User: An arginine on one strand of my target, a DUF4936 domain-containing protein from unclassified Burkholderiales, lies near both an acidic and a basic side chain of my nanobody. How do the two proteins fit together?

Target: MFIYFRLTGSRATEALQRLGAMQADLRARHPGLTARLLARTDSQDSTEPTWMEVYEHAHGLSEAFLADLRAAVQALPAGLIGPRHTESFAEFRLPTGHAT

Starting nanobody: EVQLVESGGGLVQPGGSLRLSCAASGFTSDFYYMAWFRQAPGKEREGVSGIESRGGSTYYADSVKGRFTISSDNAKNTVYLQMNSLRPEDTAVYYCARFVLEERGGLIELGGDYWGKGTLVTVSS

Structure prediction before any mutation:
Amino acid sequence: MFIYFRLTGSRATEALQRLGAMQADLRARHPGLTARLLARTDSQDSTEPTWMEVYEHAHGLSEAFLADLRAAVQALPAGLIGPRHTESFAEFRLPTGHAT
Amino acid sequence: EVQLVESGGGLVQPGGSLRLSCAASGFTSDFYYMAWFRQAPGKEREGVSGIESRGGSTYYADSVKGRFTISSDNAKNTVYLQMNSLRPEDTAVYYCARFVLEERGGLIELGGDYWGKGTLVTVSS
Repeated sequence: MFIYFRLTGSRATEALQRLGAMQADLRARHPGLTARLLARTDSQDSTEPTWMEVYEHAHGLSEAFLADLRAAVQALPAGLIGPRHTESFAEFRLPTGHAT
Repeated sequence: EVQLVESGGGLVQPGGSLRLSCAASGFTSDFYYMAWFRQAPGKEREGVSGIESRGGSTYYADSVKGRFTISSDNAKNTVYLQMNSLRPEDTAVYYCARFVLEERGGLIELGGDYWGKGTLVTVSS
């Protein structure tokens, strides 16, 4: 699951701390969760950077995790980040397994 | 062992200046974002300013723009915060933080964060 958003550069320092802490808490509560925070290396004006959250789990993202993520985002200070845009992708897998 | 040590805090009159230093040691990566946070009594911690280790891009909270300047001395592994035109509302404990960054195929990833113990700045007449 990929989530991108823009934010005001003057809030980037606070956002980095808060989103980093949010993901650490989610990893602690959801064993096996991959949670990453990324920024584009775009050479454009850094006053409104674009960031991306990545969430993955080997058995898929549970409803419990999705509820915890929504609650954690709602607990963020108002206006810290812009609107979040969610994209979900499946990994390309050829039917090569024998145990399915 | 990784360590961040802040220095330069103290008591200053309104309109005065202070320079904070944050010395980093034990870090093996040269790709990071160094930032200053502050926390006043009874308030939540807030971001003040930050600087990227690559390219030197800087960020400032709106409340400090034009008064505070962040800079780095890479040879000393030290980041500075020059605080000018200080006001009583700038009174806080100032914390240095280091966010380790990793470059991955046109993206920058947060690898972890480290914090100093803080230095007190008091602006009072």

Model: All structures and outcomes here are computed, with no affinity measurements behind them. Numbering is sequential along each chain, without an antibody scheme.

That arginine is target R36, which forms a salt bridge with binder E109 and lies near binder R104. The binder's CDR3 runs along this strand, with G106, I108 and L110 making backbone hydrogen bonds to target T41, A39 and L37. Binder Y33, F37, F99 and W115 cover a target helix bearing T13, L16 and Q17, while binder E44 pairs with target R18.

User: Each candidate mutates the best design so far. Is predicted binding enhanced by L107Q with E109G?

Model: No, greatly diminished. In the starting CDR3, L107 rests against target L38 and R40, and E109 bridges to target R36. The candidate has no reliable placement. It gives up both nonpolar surface and a charge pair, so neither mutation can be blamed alone.

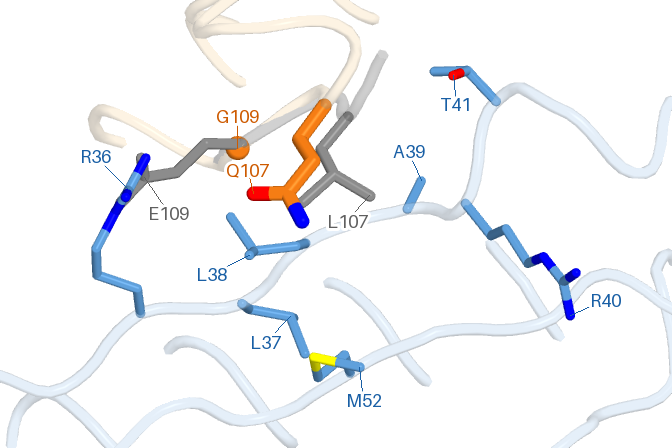
L107Q and E109G beside target R36 to T41, with old side chains gray, new ones orange and target residues blue. Dashes in these pictures mark polar contacts in a single prediction; a bond that most other predictions lack is treated as absent in the text.

User: True or false: F99G strengthens predicted binding.

Model: False; it gets much weaker. CDR3 residue F99 lies against target L16 and Q17. Glycine removes the ring, probably leaving a hollow over the helix, and the pose becomes uncertain.

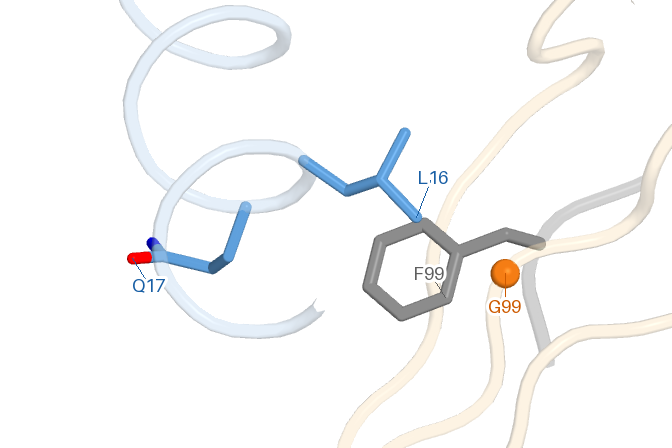
F99G with target L16 and Q17.

User: Describe the predicted consequence of F99L with E109Y.

Model: Decline. Leucine replaces the flat ring at target L16, and tyrosine cannot form a salt bridge with target R36. Either could matter, and no dependable pose emerges to separate them.

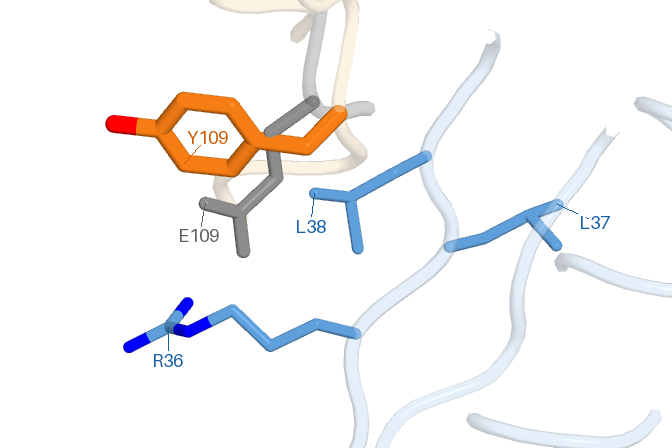
E109Y with target R36, L37 and L38.

User: Tell me if E109D compromises binding.

Model: Yes, severely, in the prediction. Glutamate touches target R36 and L38, whereas the aspartate candidate cannot be placed with confidence. The charge is the same but the side chain is one carbon shorter, suggesting that reach matters.

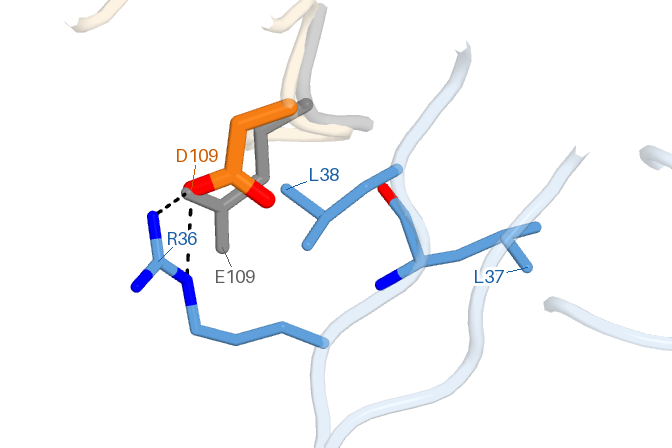
E109D with target R36, L37 and L38.

User: Is binding enhanced by Y33F with G50K?

Model: No, it is predicted to fall sharply. Y33 in CDR1 hydrogen-bonds to target T13 and touches L16, while G50 in CDR2 only grazes target T13. The new pose is unresolved. Losing the hydroxyl or crowding in a lysine could each be responsible.

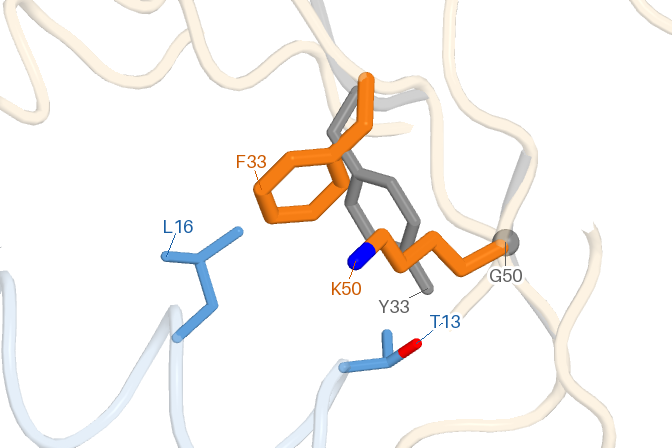
Y33F and G50K laid onto the earlier pose, with target T13 and L16.

User: True or false: E52T strengthens binding.

Model: True, predicted binding improves, making this the best design so far. Neither residue at this CDR2 position has a lasting target contact, although binder I108 now meets target Q44. The benefit may be indirect.

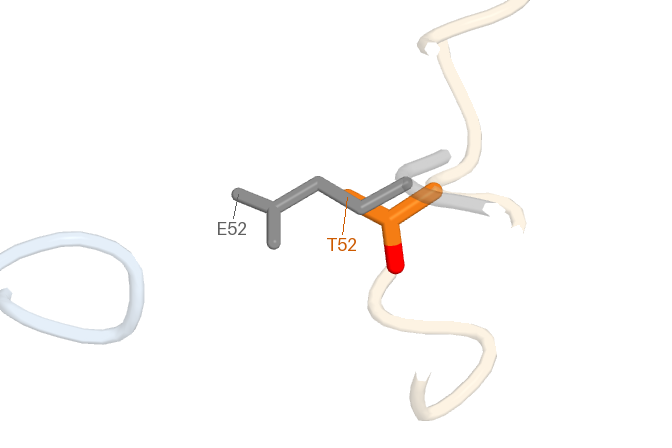
E52T, with no target residue close enough to draw.

User: What is expected from L110I?

Model: Decline. Both side chains at this CDR3 position touch target L16 and L37, and the backbone bond to L37 persists. Binder R45 gains a hydrogen bond involving backbone with target R18, while binder I108 loses target Q44. These small shifts do not clearly explain the drop.

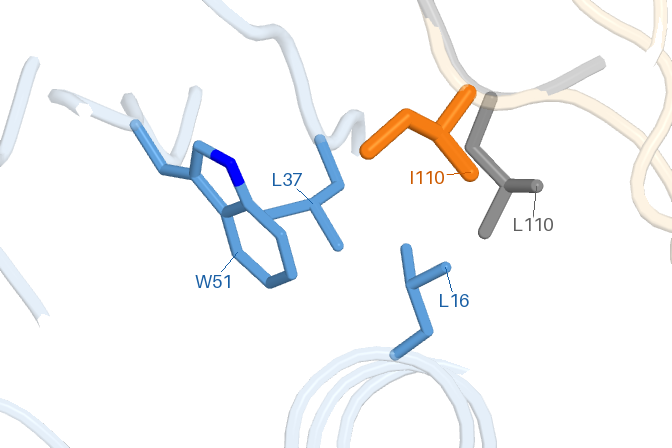
L110I with target L16, L37 and W51.

User: Does G50L with F99H compromise binding?

Model: Yes, the predicted loss is large, and the placement is unreliable. Histidine puts a smaller, more polar ring by target L16, while leucine adds bulk where glycine had no stable target contact. Their effects cannot be separated.

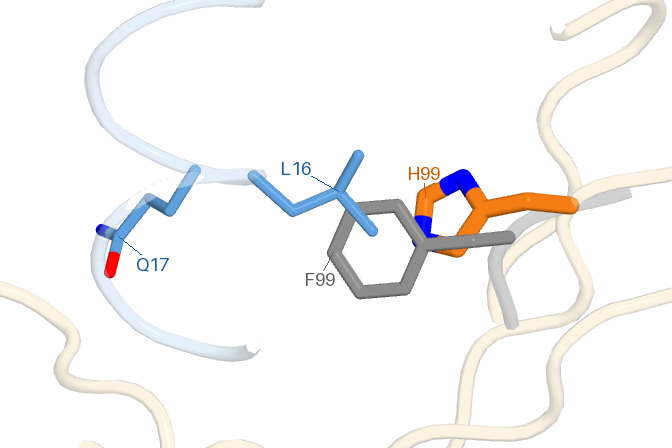
F99H with target L16 and Q17.

User: Is binding enhanced by F99R?

Model: No, diminished in the model. Arginine abandons target L16 and Q17 to hydrogen-bond with the backbone of target G20, and the pose shifts. Binder Y33 moves its hydrogen bond from target T13 to Q17, and binder Y59 reaches target E14. Binder F37 loses target T13, and the salt bridge from binder E44 to target R18 breaks. The new contacts apparently fail to compensate.

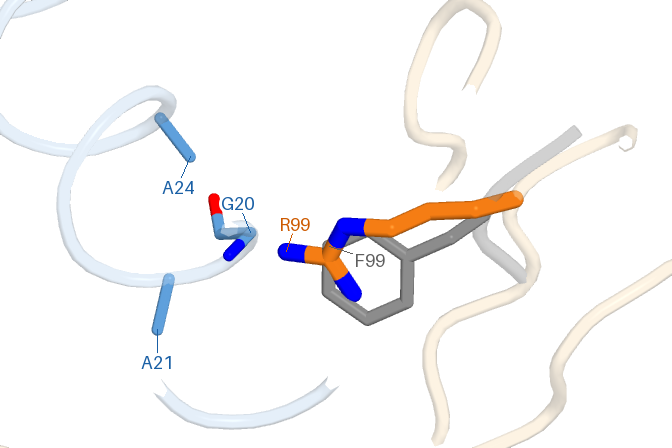
F99R with target G20, A21 and A24, the old binder laid onto the new pose.

User: True or false: L107G strengthens binding.

Model: False; predicted binding gets weaker. Leucine covers target L38 and R40, whereas glycine merely brushes target A39 and T41. Binder G106 also loses its backbone pairing with target T41, and binder I108 leaves target Q44, so a side chain here may steady the loop.

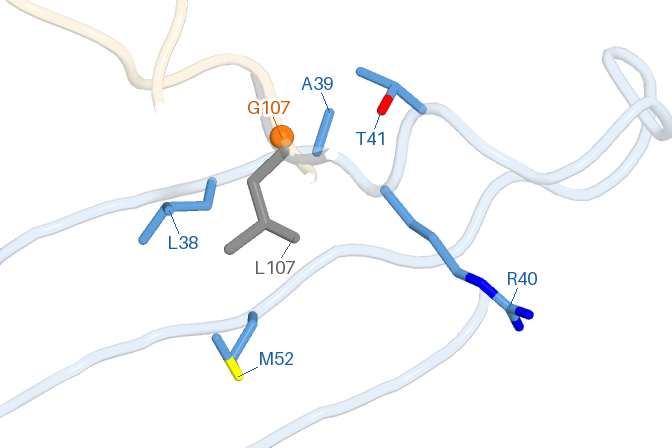
L107G with target L38 to T41 and M52.

User: Give me a verdict on the predicted effect of F31N.

Model: Decline. Neither residue at this CDR1 position holds a consistent target contact, so the contacts leave the result unexplained.

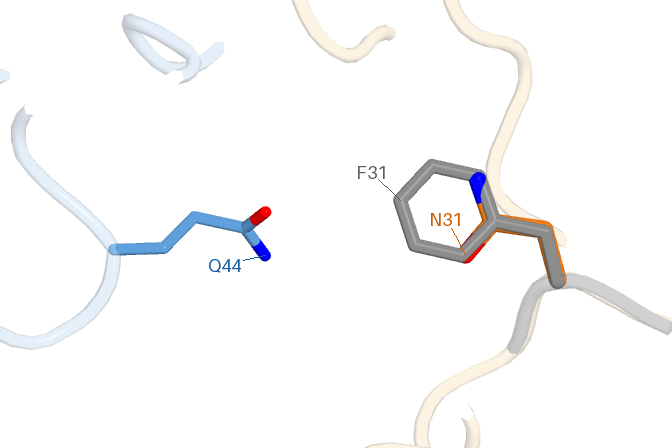
F31N with target Q44.

User: Tell me if F99Y with L107W compromises binding.

Model: It doesn't; it strengthens predicted binding, and both mutations join E52T in the best design so far. Binder Y99 keeps target L16 but lets go of Q17. Binder W107 retains target L38 and R40 and adds A39 and M52. The broad indole plausibly covers the sheet better, though the gain belongs to the pair.

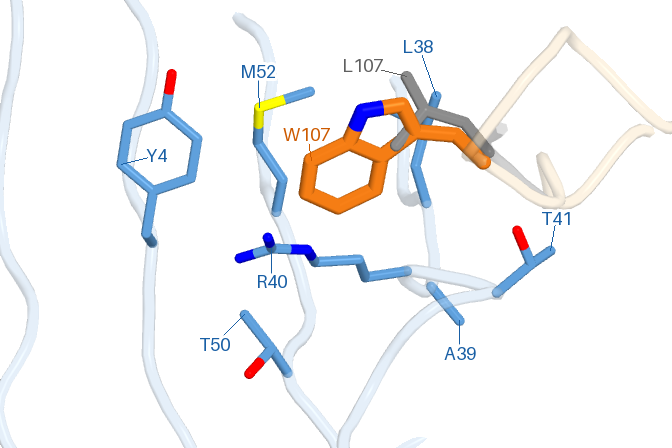
L107W with target L38 to T41, Y4, T50 and M52.

User: Is binding enhanced by L110V?

Model: No, the prediction is essentially unaltered, so leucine stays. Valine keeps the backbone bond to target L37 but no longer nestles against it, and binder Y33 loses some contact with target T13. The backbone bond may matter most, though isoleucine also kept it and fared worse.

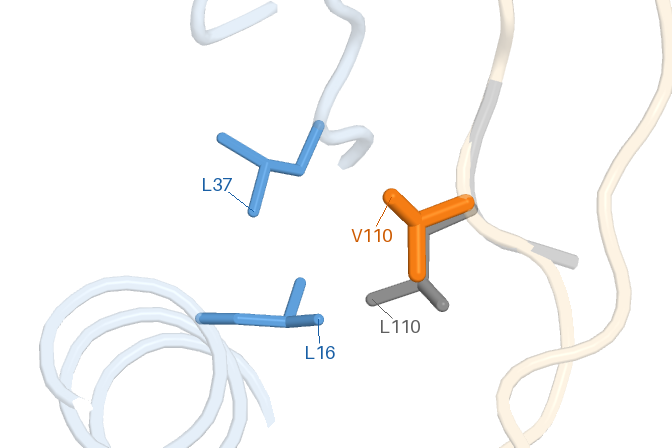
L110V with target L16 and L37.

User: True or false: W107Q strengthens binding.

Model: False; it is predicted to get far weaker. Of tryptophan's four target partners, glutamine keeps only L38, despite gains elsewhere between binder Y59 and target G9, and binder L110 and target L16. This patch seems to favor a large, mostly nonpolar side chain.

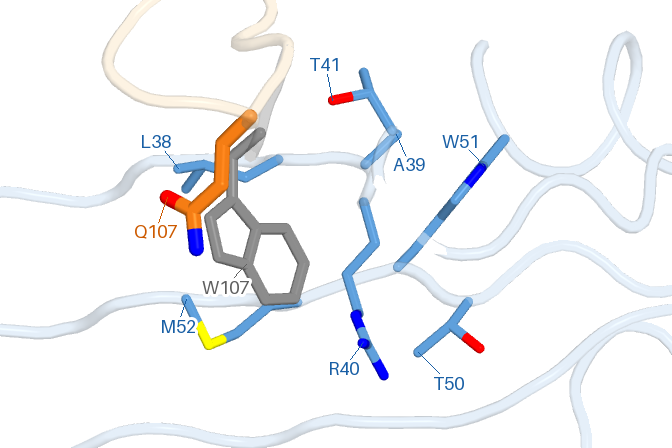
W107Q with target L38 to T41 and T50 to M52.

User: Sum up the predicted effect of Y99W.

Model: Collapse. Tyrosine sits against target L16, but tryptophan yields no trustworthy pose. Its double ring may be too large for the space beside the helix.

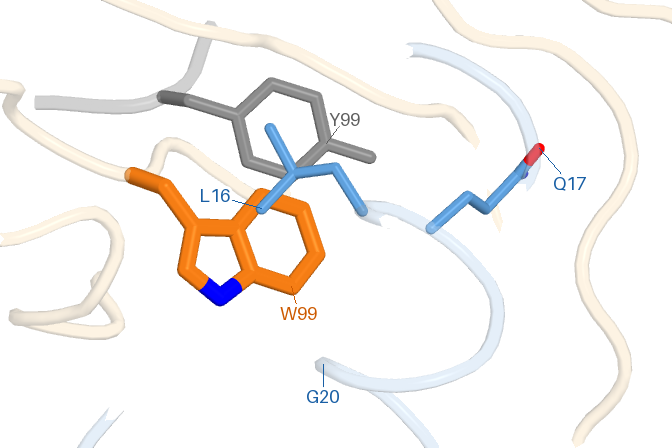
Y99W with target L16, Q17 and G20.

User: Does W107L with E109Y compromise binding?

Model: Yes, heavily, by prediction, and the pose is in doubt. The candidate removes both the indole that reaches target M52 and the charge that pairs with target R36. Leucine served in the starting design, which casts suspicion on E109Y without isolating it.

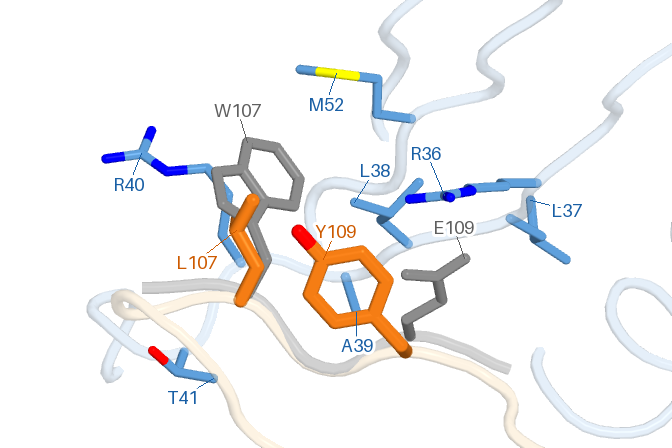
W107L and E109Y with target R36 to T41 and M52.

User: Is binding enhanced by Y99S?

Model: No, expected binding drops steeply, with no settled pose. Serine keeps a hydroxyl but lacks the ring that meets target L16. Taken with glycine, arginine and tryptophan, this suggests a preference for a six-membered aromatic ring.

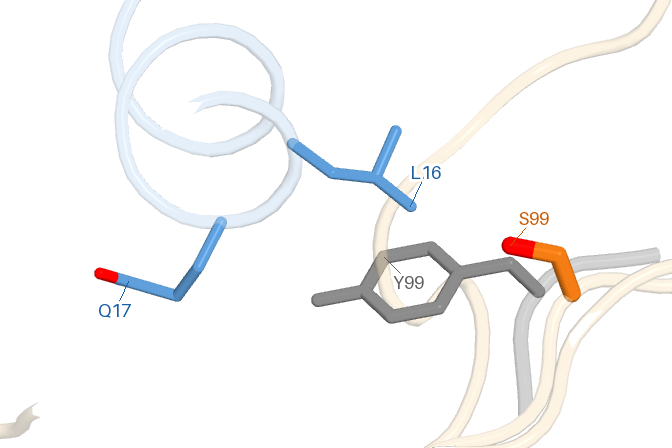
Y99S laid onto the earlier pose, with target L16 and Q17.

User: True or false: W107E strengthens binding.

Model: False; predicted binding gets much weaker, and the placement is uncertain. Although target R40 is nearby, a carboxylate is probably a poor substitute for a ring covering nonpolar target L38, A39 and M52.

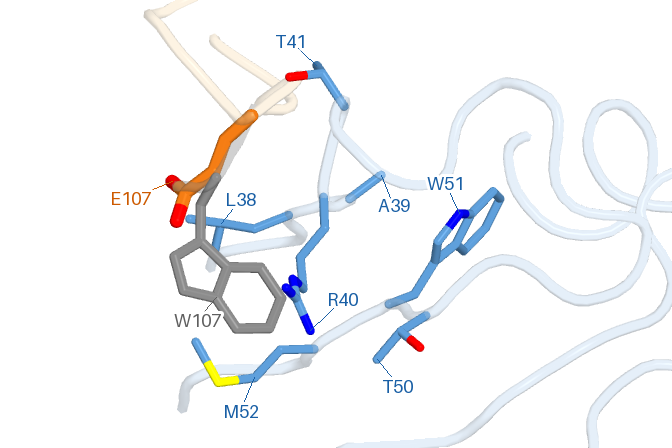
W107E with target L38 to T41 and T50 to M52.

User: Describe the predicted consequence of G111L.

Model: Improvement, so it is carried forward. Neither residue at this CDR3 position keeps a target contact, but binder E103 now touches target T41. Replacing a flexible glycine may restrain the loop, though the contacts do not establish that.

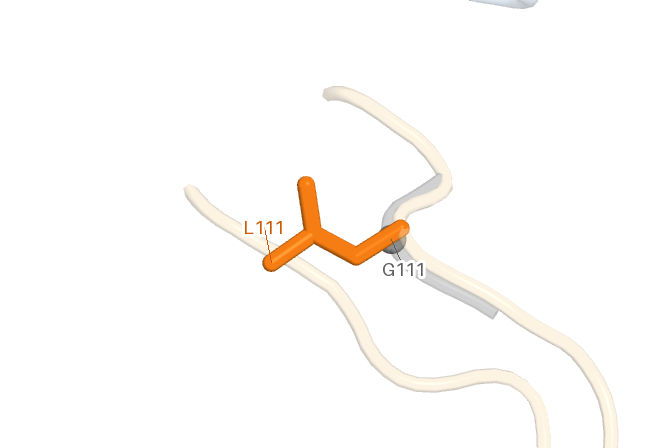
G111L, with no target residue near enough to show.

User: Which design is best overall, and what does this target want?

Model: The best combines E52T, F99Y, L107W and G111L. It is predicted to bind far better than the start, with a confidently modelled interface.

Final nanobody: EVQLVESGGGLVQPGGSLRLSCAASGFTSDFYYMAWFRQAPGKEREGVSGITSRGGSTYYADSVKGRFTISSDNAKNTVYLQMNSLRPEDTAVYYCARYVLEERGGWIELLGDYWGKGTLVTVSS

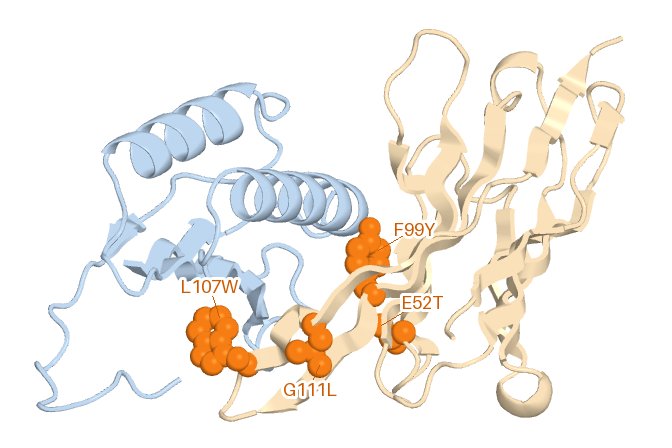
The final complex, with the target pale blue, the binder pale orange and side chains that differ from the start as orange spheres.

The predictions favor a CDR3 whose backbone pairs with target L37, A39 and T41. Along it, they favor tryptophan at binder 107 over target L38, A39, R40 and M52, glutamate at 109 reaching target R36, and leucine or valine at 110.

Against the helix, they favor phenylalanine or tyrosine at binder 99, beside target L16. Binder Y33, F37, Y59 and W115 complete the cover of target T13 and Q17, and binder E44 pairs with target R18, though none of these is varied alone. Outside direct contact, the predictions prefer F31, T52 and L111 in the binder, for unclear reasons.

The predicted liabilities in the binder are tiny, charged or oversized residues at 99, glycine, glutamine or glutamate at 107, a shortened acid at 109 and isoleucine at 110. Uncharged residues at 109 and bulk at 50 also warrant caution, although that evidence comes only from paired mutations.